User: What chemical problem does this site pose?

Expert: The target, an ArnR1-like winged helix-turn-helix protein from Candidatus Marsarchaeota group 2, mixes exposed hydrophobic side chains with charges of both signs. A nanobody must cover the greasy patches without stranding the polar groups beside them. Every structure and outcome here is a model prediction, not a measurement.

User: Here are the sequences, numbered sequentially along each chain.

Target: MSVKKKRTKLDLYATILEVVRRFDGGARVTKISYGVGMPVDRLRVFLKELEQFGFLVRTTGESRETLYRVTSRGQRYLKTYWQLVGLLEPIDIHD

Starting nanobody: QVQLVESGGGLVQAEGSLRLSCLVSGDGINYGLIGWYRQAPGKQREFVARIDSFDDTTYADSVRGRFTISKDNSKKTLYLQMGSLQPEDTAVYYCRLKTFGEYWGQGTQVTVSS

This is the structural model for those sequences.
């Protein structure tokens, strides 16, 4: 078993946003699919949710391809996510 | 599977400096919360410093102002610049990456003589 714990939806949102923000001009769905390790059909469900939250926007690239970009609101989600993870990380003196 | 390899430890006199490095395999350094922990003989492992994917840093109170954490994503390397070292800083220093899994290096020994 290569994964210790099944991902929560909040973890999946963070993973998707981290992958997308690595692409300065925006990310194609196939790039996101490979970066997250999720089939495109399943990924599209989460991309729709992330758009509804205002964390992602779609744009049209030079070759008419759909590109996803992380919004300022999506960046705020990621920053908050990592701050929360940092607060929950064990320190041996508290364990 | 991510592997972390620390280097740069050694013996240094009090008030001296060292720079630790942690080489991260693959793309792991891009995605998560990465940092340093240390363990002195007979003590529990303790947090030293961490940096996230937005370059926001957090330090233990005992090292704030003396240590600086940084990373270079293109070199896949995490750094810890340690200054004003004291004998109490003597420990094995471990690199830790927290993504959705958790990964530890083997550690590098830092010994500060008085």
């Amino acid at each position: 078993m290569s994964v210790k714990k099944k991902r929560t939806k909040l973890d999946l949102y963070a993973t998707i946003l981290e992958v997308v923000r690595r692409f300065d001009g925006g990310a194609r769905v196939t790039k996101i699919s490979y970066g997250v390790g999720m089939p495109v059909d399943r990924l599209r469900v989460f991309l729709k949710e992330l758009e509804q939250f205002g964390f992602l926007v779609r744009t049209t690239g030079e070759s008419r391809e759909t590109l996803y970009r992380v919004t300022s609101r999506g960046q705020r989600y990621l920053k908050t996510y990592w701050q929360l993870v940092g607060l929950l990380e064990p320190i041996d003196i508290h364990d | 599977q991510v592997q972390l390899v620390e280097s740069g430890g050694g013996l240094v006199q009090a008030e001296g400096s060292l720079r630790l490095s942690c080489l991260v395999s693959g793309d792991g350094i891009n995605y998560g919360l990465i940092g340093w922990y240390r363990q002195a003989p007979g003590k529990q492992r303790e947090f030293v410093a961490r940096i996230d994917s937005f370059d926001d840093t957090t330090y233990a109170d005992s090292v704030r102002g003396r240590f600086t954490i940084s990373k270079d994503n293109s070199k896949k390397t995490l750094y810890l610049q340690m200054g004003s070292l004291q004998p109490e800083d003597t420990a094995v220093y471990y690199c830790r990456l927290k993504t959705f899994g958790e990964y530890w290096g083997q550690g590098t020994q830092v010994t500060v003589s008085s």

How do they meet?

Expert: In CDR1, binder D27 and Y31 engage target R22, while L33 covers target W82 and V85. In CDR2, binder R50, D52, S53 and F54 span target E18, R21 and the helix from Q75 to G86. Framework Y37 and CDR3 R96 hold target E89. This is the first baseline; substitutions always refer to the binder.

User: Is L33Y/D55G/K98L bad news for predicted binding?

Expert: Yes, bad news. Y33 keeps leucine's contacts and adds a hydrogen bond to target E89, L98 settles against target W82, and position 55 stays unengaged. But the pose shifts, breaking hydrogen bonds from binder R50 to target G86 and binder S53 to target W82, which may outweigh the gains.

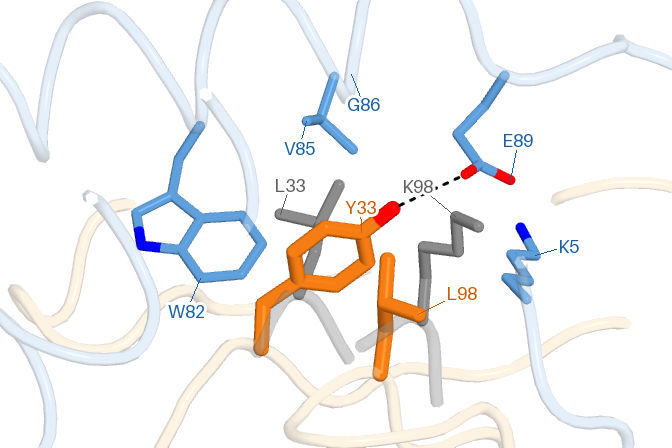
L33Y/K98L near target W82, V85 and E89, with old side chains gray, new ones orange and target residues blue. The close-ups each come from a single predicted structure, whose polar contacts are dashed; the text goes by what most predictions agree on, which may be fewer bonds.

User: After D52E/S53A/F54Y, is binding expected to be more or less avid?

Expert: Less avid, it seems, with no reliable pose. Binder D52 rests on target W82, and S53 hydrogen-bonds to target E18 and W82. Alanine lacks that hydroxyl, a plausible cost, though its neighbours change too.

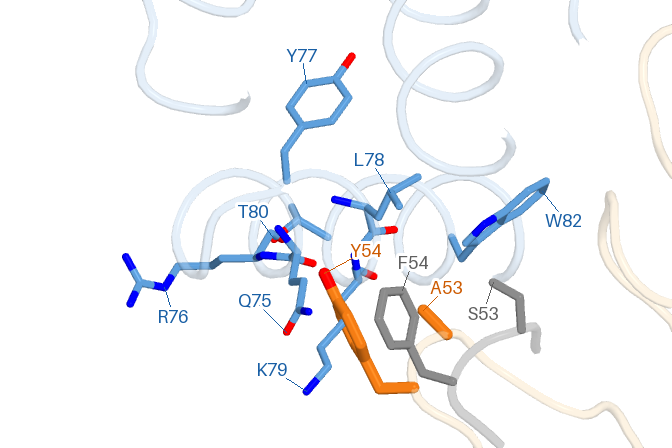
S53A/F54Y overlaid on the baseline pose, near target L78, K79 and W82.

User: Is G32Y/R50W/S53L predicted to be the better binder?

Expert: No, far worse, and its placement is uncertain. Binder G32 only grazes target W82. Bulky replacements may crowd this area while sacrificing the side-chain hydrogen bonds of binder R50 and S53.

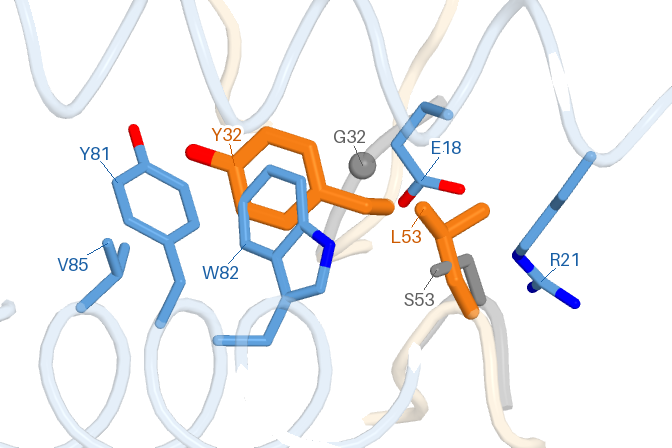
G32Y/S53L overlaid on the baseline pose, near target E18, R21 and W82.

User: Up, down or flat: predicted binding after L33S/S53T/F54G?

Expert: Sharply down, without a dependable pose. Threonine retains the hydroxyl, but serine and glycine strip hydrophobic cover from target W82 and V85 and from R21, Q75, L78 and K79. That seems the likelier cost.

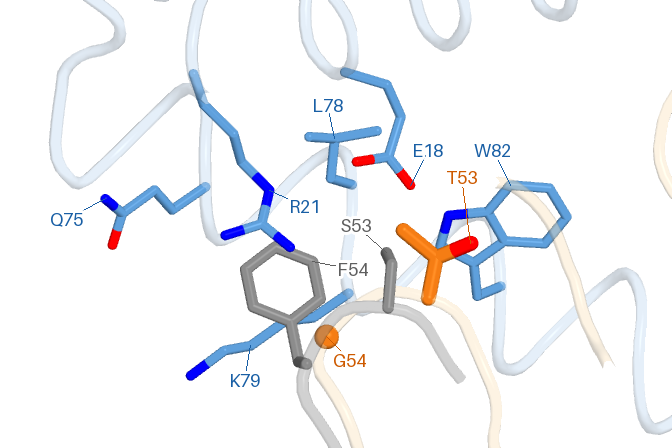
S53T/F54G overlaid on the baseline pose, near target R21, L78 and W82.

User: Does Y31W/S53D spell trouble in the model?

Expert: Yes, it does. The pose shifts, and W31 loses tyrosine's hold on target E18, V19 and R22. D53 forms a salt bridge with target R21 but sits close to target E18, whose like charge probably repels it.

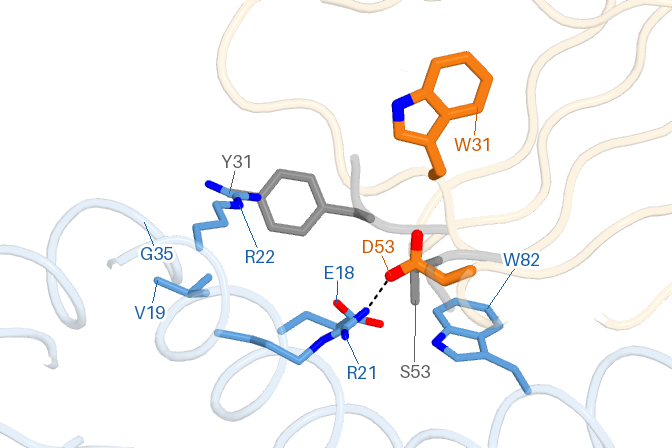
Y31W/S53D near target E18, R21 and R22.

User: Does G32Q/R50E/F54Q tighten or loosen the modelled grip?

Expert: It loosens it greatly, leaving no trustworthy pose. Glutamate cannot donate arginine's hydrogen bond to the target G86 backbone, and glutamine gives up binder F54's aromatic surface. Either could matter, as could enlarging position 32.

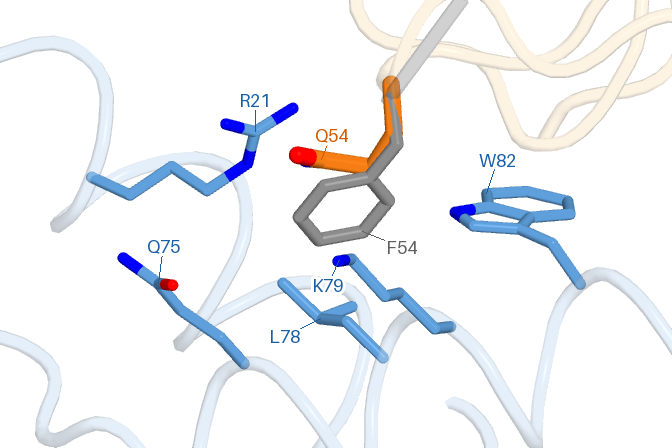
F54Q overlaid on the baseline pose, near target R21, L78 and K79.

User: Does D27G/N30H/R50L come out ahead in the predictions?

Expert: No, far behind, and the model cannot place it confidently. Binder N30 has only glancing contacts, but the other substitutions remove the groups that bond to target R22 and G86. Their shares cannot be separated.

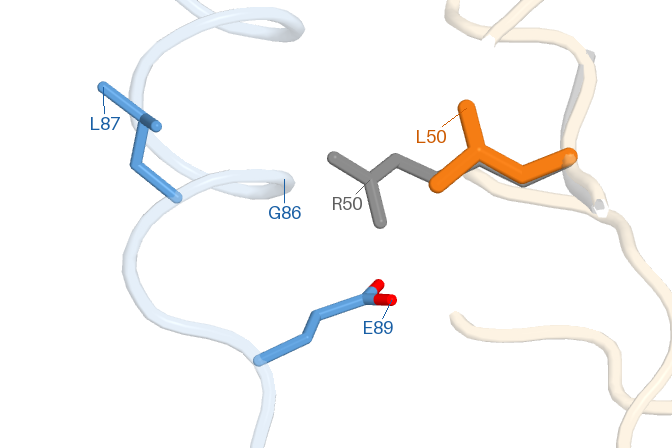
R50L overlaid on the baseline pose, near target G86 and E89.

User: Which way does computed binding move with F54H/R96Y/E102D?

Expert: Down, with an unresolved pose. Tyrosine cannot replace binder R96's salt bridge to target E89, and histidine is smaller and more polar than phenylalanine. Binder E102 has no steady contact to lose. The starting design remains the baseline.

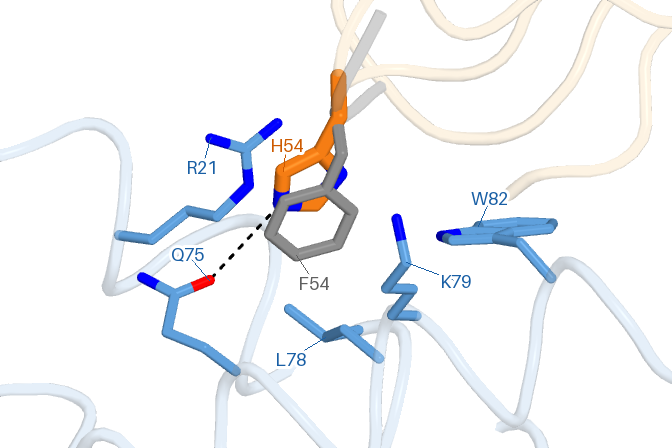
F54H near target R21, L78 and K79.

User: Is S53T/K98T/E102I bad news for predicted binding?

Expert: No, good news, and it becomes the baseline. In a shifted pose, T53 keeps serine's hydrogen bonds, adds one to target R21, and packs against target E18 and W82, presumably helped by its methyl group. T98 hydrogen-bonds to target E89, where lysine merely brushed target W82 and V85. Previously unengaged position 102 now pairs backbones with target V3, suiting isoleucine's preference for strands. Binder Y37 also reaches target P90 and I93. No single substitution can claim the gain.

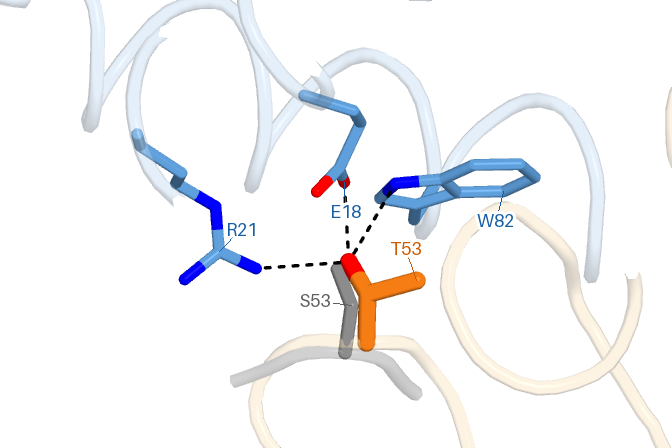
S53T among target E18, R21 and W82.

User: After L33F/F54L/F100R, is binding expected to be more or less avid?

Expert: Much less avid, with no convincing pose. Binder L33 and F54 both pack on target W82, so their shapes may matter beyond hydrophobicity. Arginine also puts a positive charge where binder F100 touches target R7.

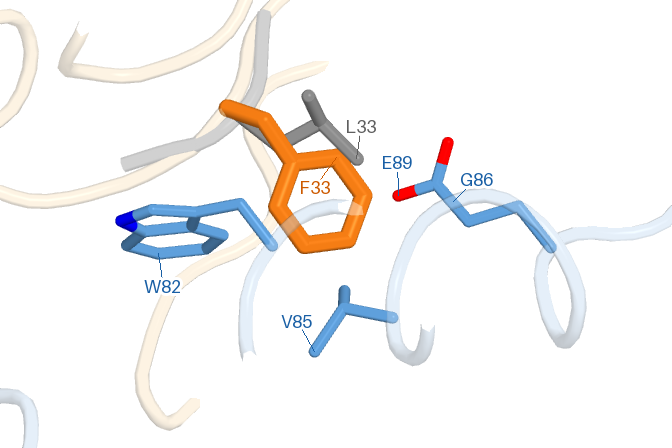
L33F overlaid on the baseline pose, near target W82, V85 and E89.

User: Is L33Y/D56S/T98L predicted to be the better binder?

Expert: No, far worse, in a different pose. Y33 leaves target W82, V85 and E89 for Q83 and G86, suggesting that the ring fits leucine's place poorly. L98 touches target V85 and E89 but loses threonine's hydrogen bond. Position 56 stays unengaged.

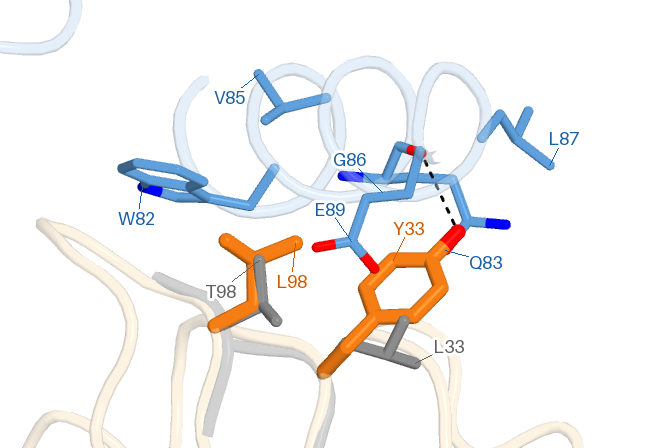
L33Y/T98L near target Q83, G86 and E89, with the old binder overlaid on the new pose.

User: Up, down or flat: predicted binding after Y31F/G32W/T53S?

Expert: Flat, so the baseline stands. W32 packs on target T15, E18 and W82, where glycine offered almost nothing. However, F31 loses tyrosine's contacts, and S53 gives up threonine's packing and its hydrogen bond to target W82. Gains and losses may cancel.

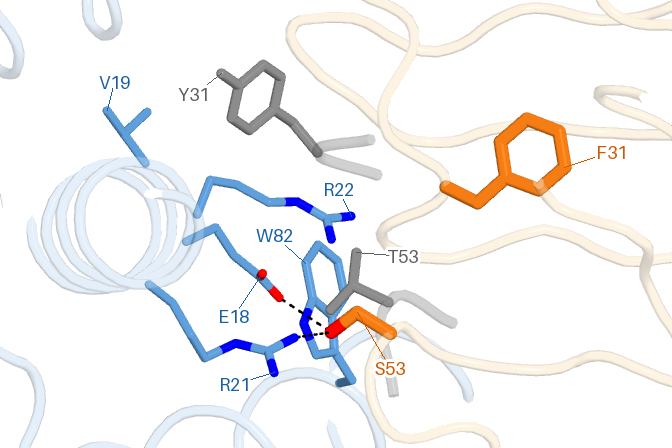
Y31F/T53S near target E18, R21, R22 and W82.

User: Does Y31F/F100Q spell trouble in the model?

Expert: No, it helps, and both substitutions carry forward. F31 loses the hydrogen bond to target R22 and only skims R22 and W82. Q100 keeps contact with target R7 but leaves T15. These reduced contacts do not explain the gain.

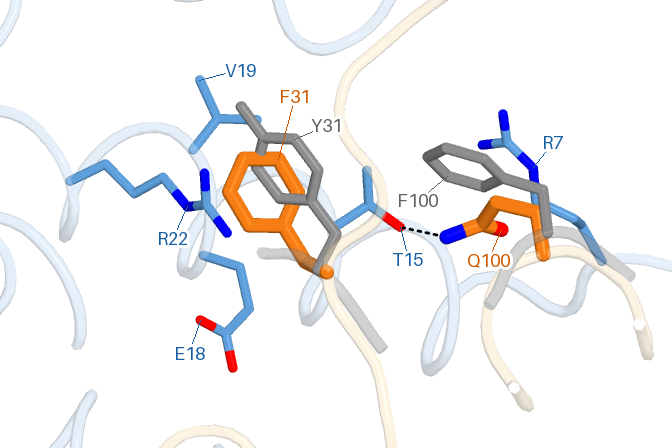
Y31F/F100Q near target R7, T15 and R22.

User: Does F31Y/L33N/T53K tighten or loosen the modelled grip?

Expert: It loosens it greatly, and the pose is uncertain. Earlier baselines accommodate Y31, so suspicion falls on the others. N33 puts a polar amide at target W82 and V85, while K53 replaces a compact hydrogen-bonding group with a long cation beside target R21.

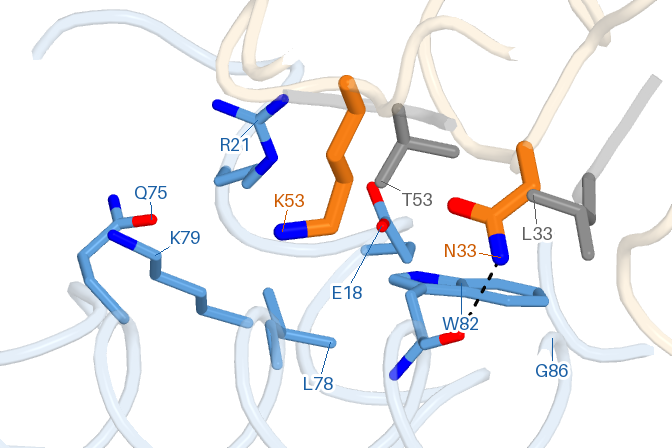
L33N/T53K near target E18, R21 and W82.

User: Does D27S/D56S/G101R come out ahead in the predictions?

Expert: Yes, and it becomes the baseline. Binder D27 has already lost its salt bridge, and neither 27 nor 56 makes steady contact before or after. Binder G101 grazes target V3, K4 and K5; R101 sits near the like charge of K4. The binder becomes more positive, but the contacts leave the improvement unexplained.

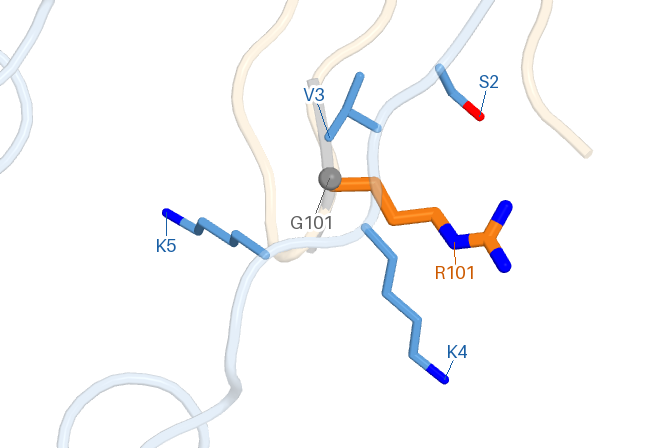
G101R near target V3, K4 and K5.

User: Which way does computed binding move with F31M/R50K/D52Y?

Expert: Steeply down, with no credible pose. In this baseline, binder F31 packs on target E18, V19 and R22, which flexible methionine may cover less well. Lysine keeps arginine's charge but may miss target G86, and tyrosine could crowd target W82.

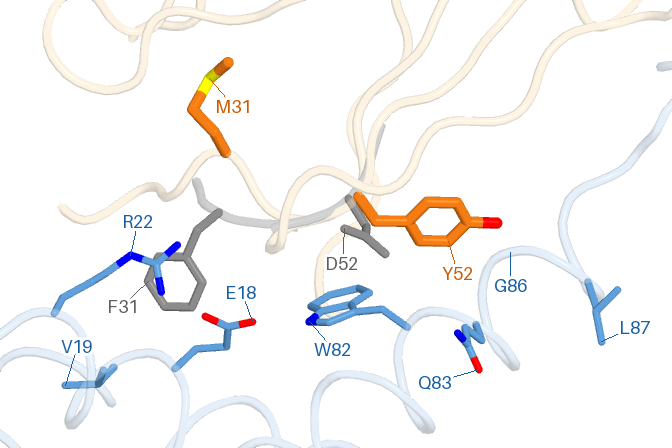
F31M/D52Y overlaid on the baseline pose, near target V19, R22 and W82.

User: Which design is best overall?

Expert: The one carrying D27S/Y31F/S53T/D56S/K98T/F100Q/G101R/E102I, predicted to bind far better than the start, with a confident interface.

Final nanobody: QVQLVESGGGLVQAEGSLRLSCLVSGSGINFGLIGWYRQAPGKQREFVARIDTFDSTTYADSVRGRFTISKDNSKKTLYLQMGSLQPEDTAVYYCRLTTQRIYWGQGTQVTVSS

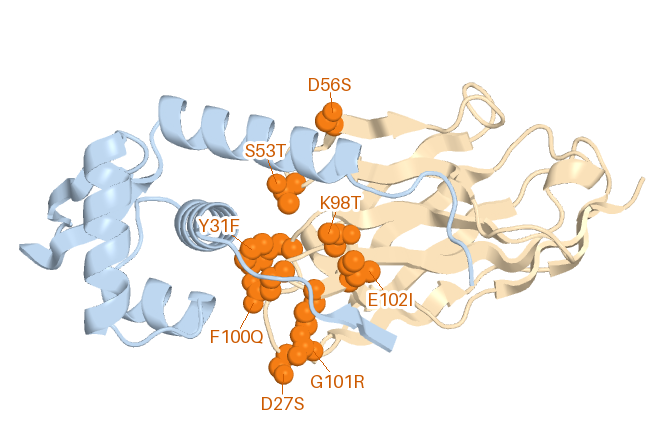
The final complex, with the target pale blue, the binder pale orange and side chains that differ from the start as orange spheres.

User: What does this target want from a binder?

Expert: The predictions favor close packing around target W82, with leucine at binder position 33, aspartate at 52 and phenylalanine at 54. Position 53 suits a small hydroxyl side chain, threonine in the best design, linking target E18, R21 and W82. Binder R50 holds the target G86 backbone, R96 and T98 satisfy target E89, and F31 covers target E18, V19 and R22.

Backbone pairing extends the modelled interface: binder I102 and W104 meet target V3 and M1, while framework R45 and F47 meet target I93 and I91.

The predictions argue against charge or bulk at binder 53, and against replacing L33, R50, D52 or F54, since every variant doing so fares worse. Those substitutions always come in combinations, so each individual preference remains an inference.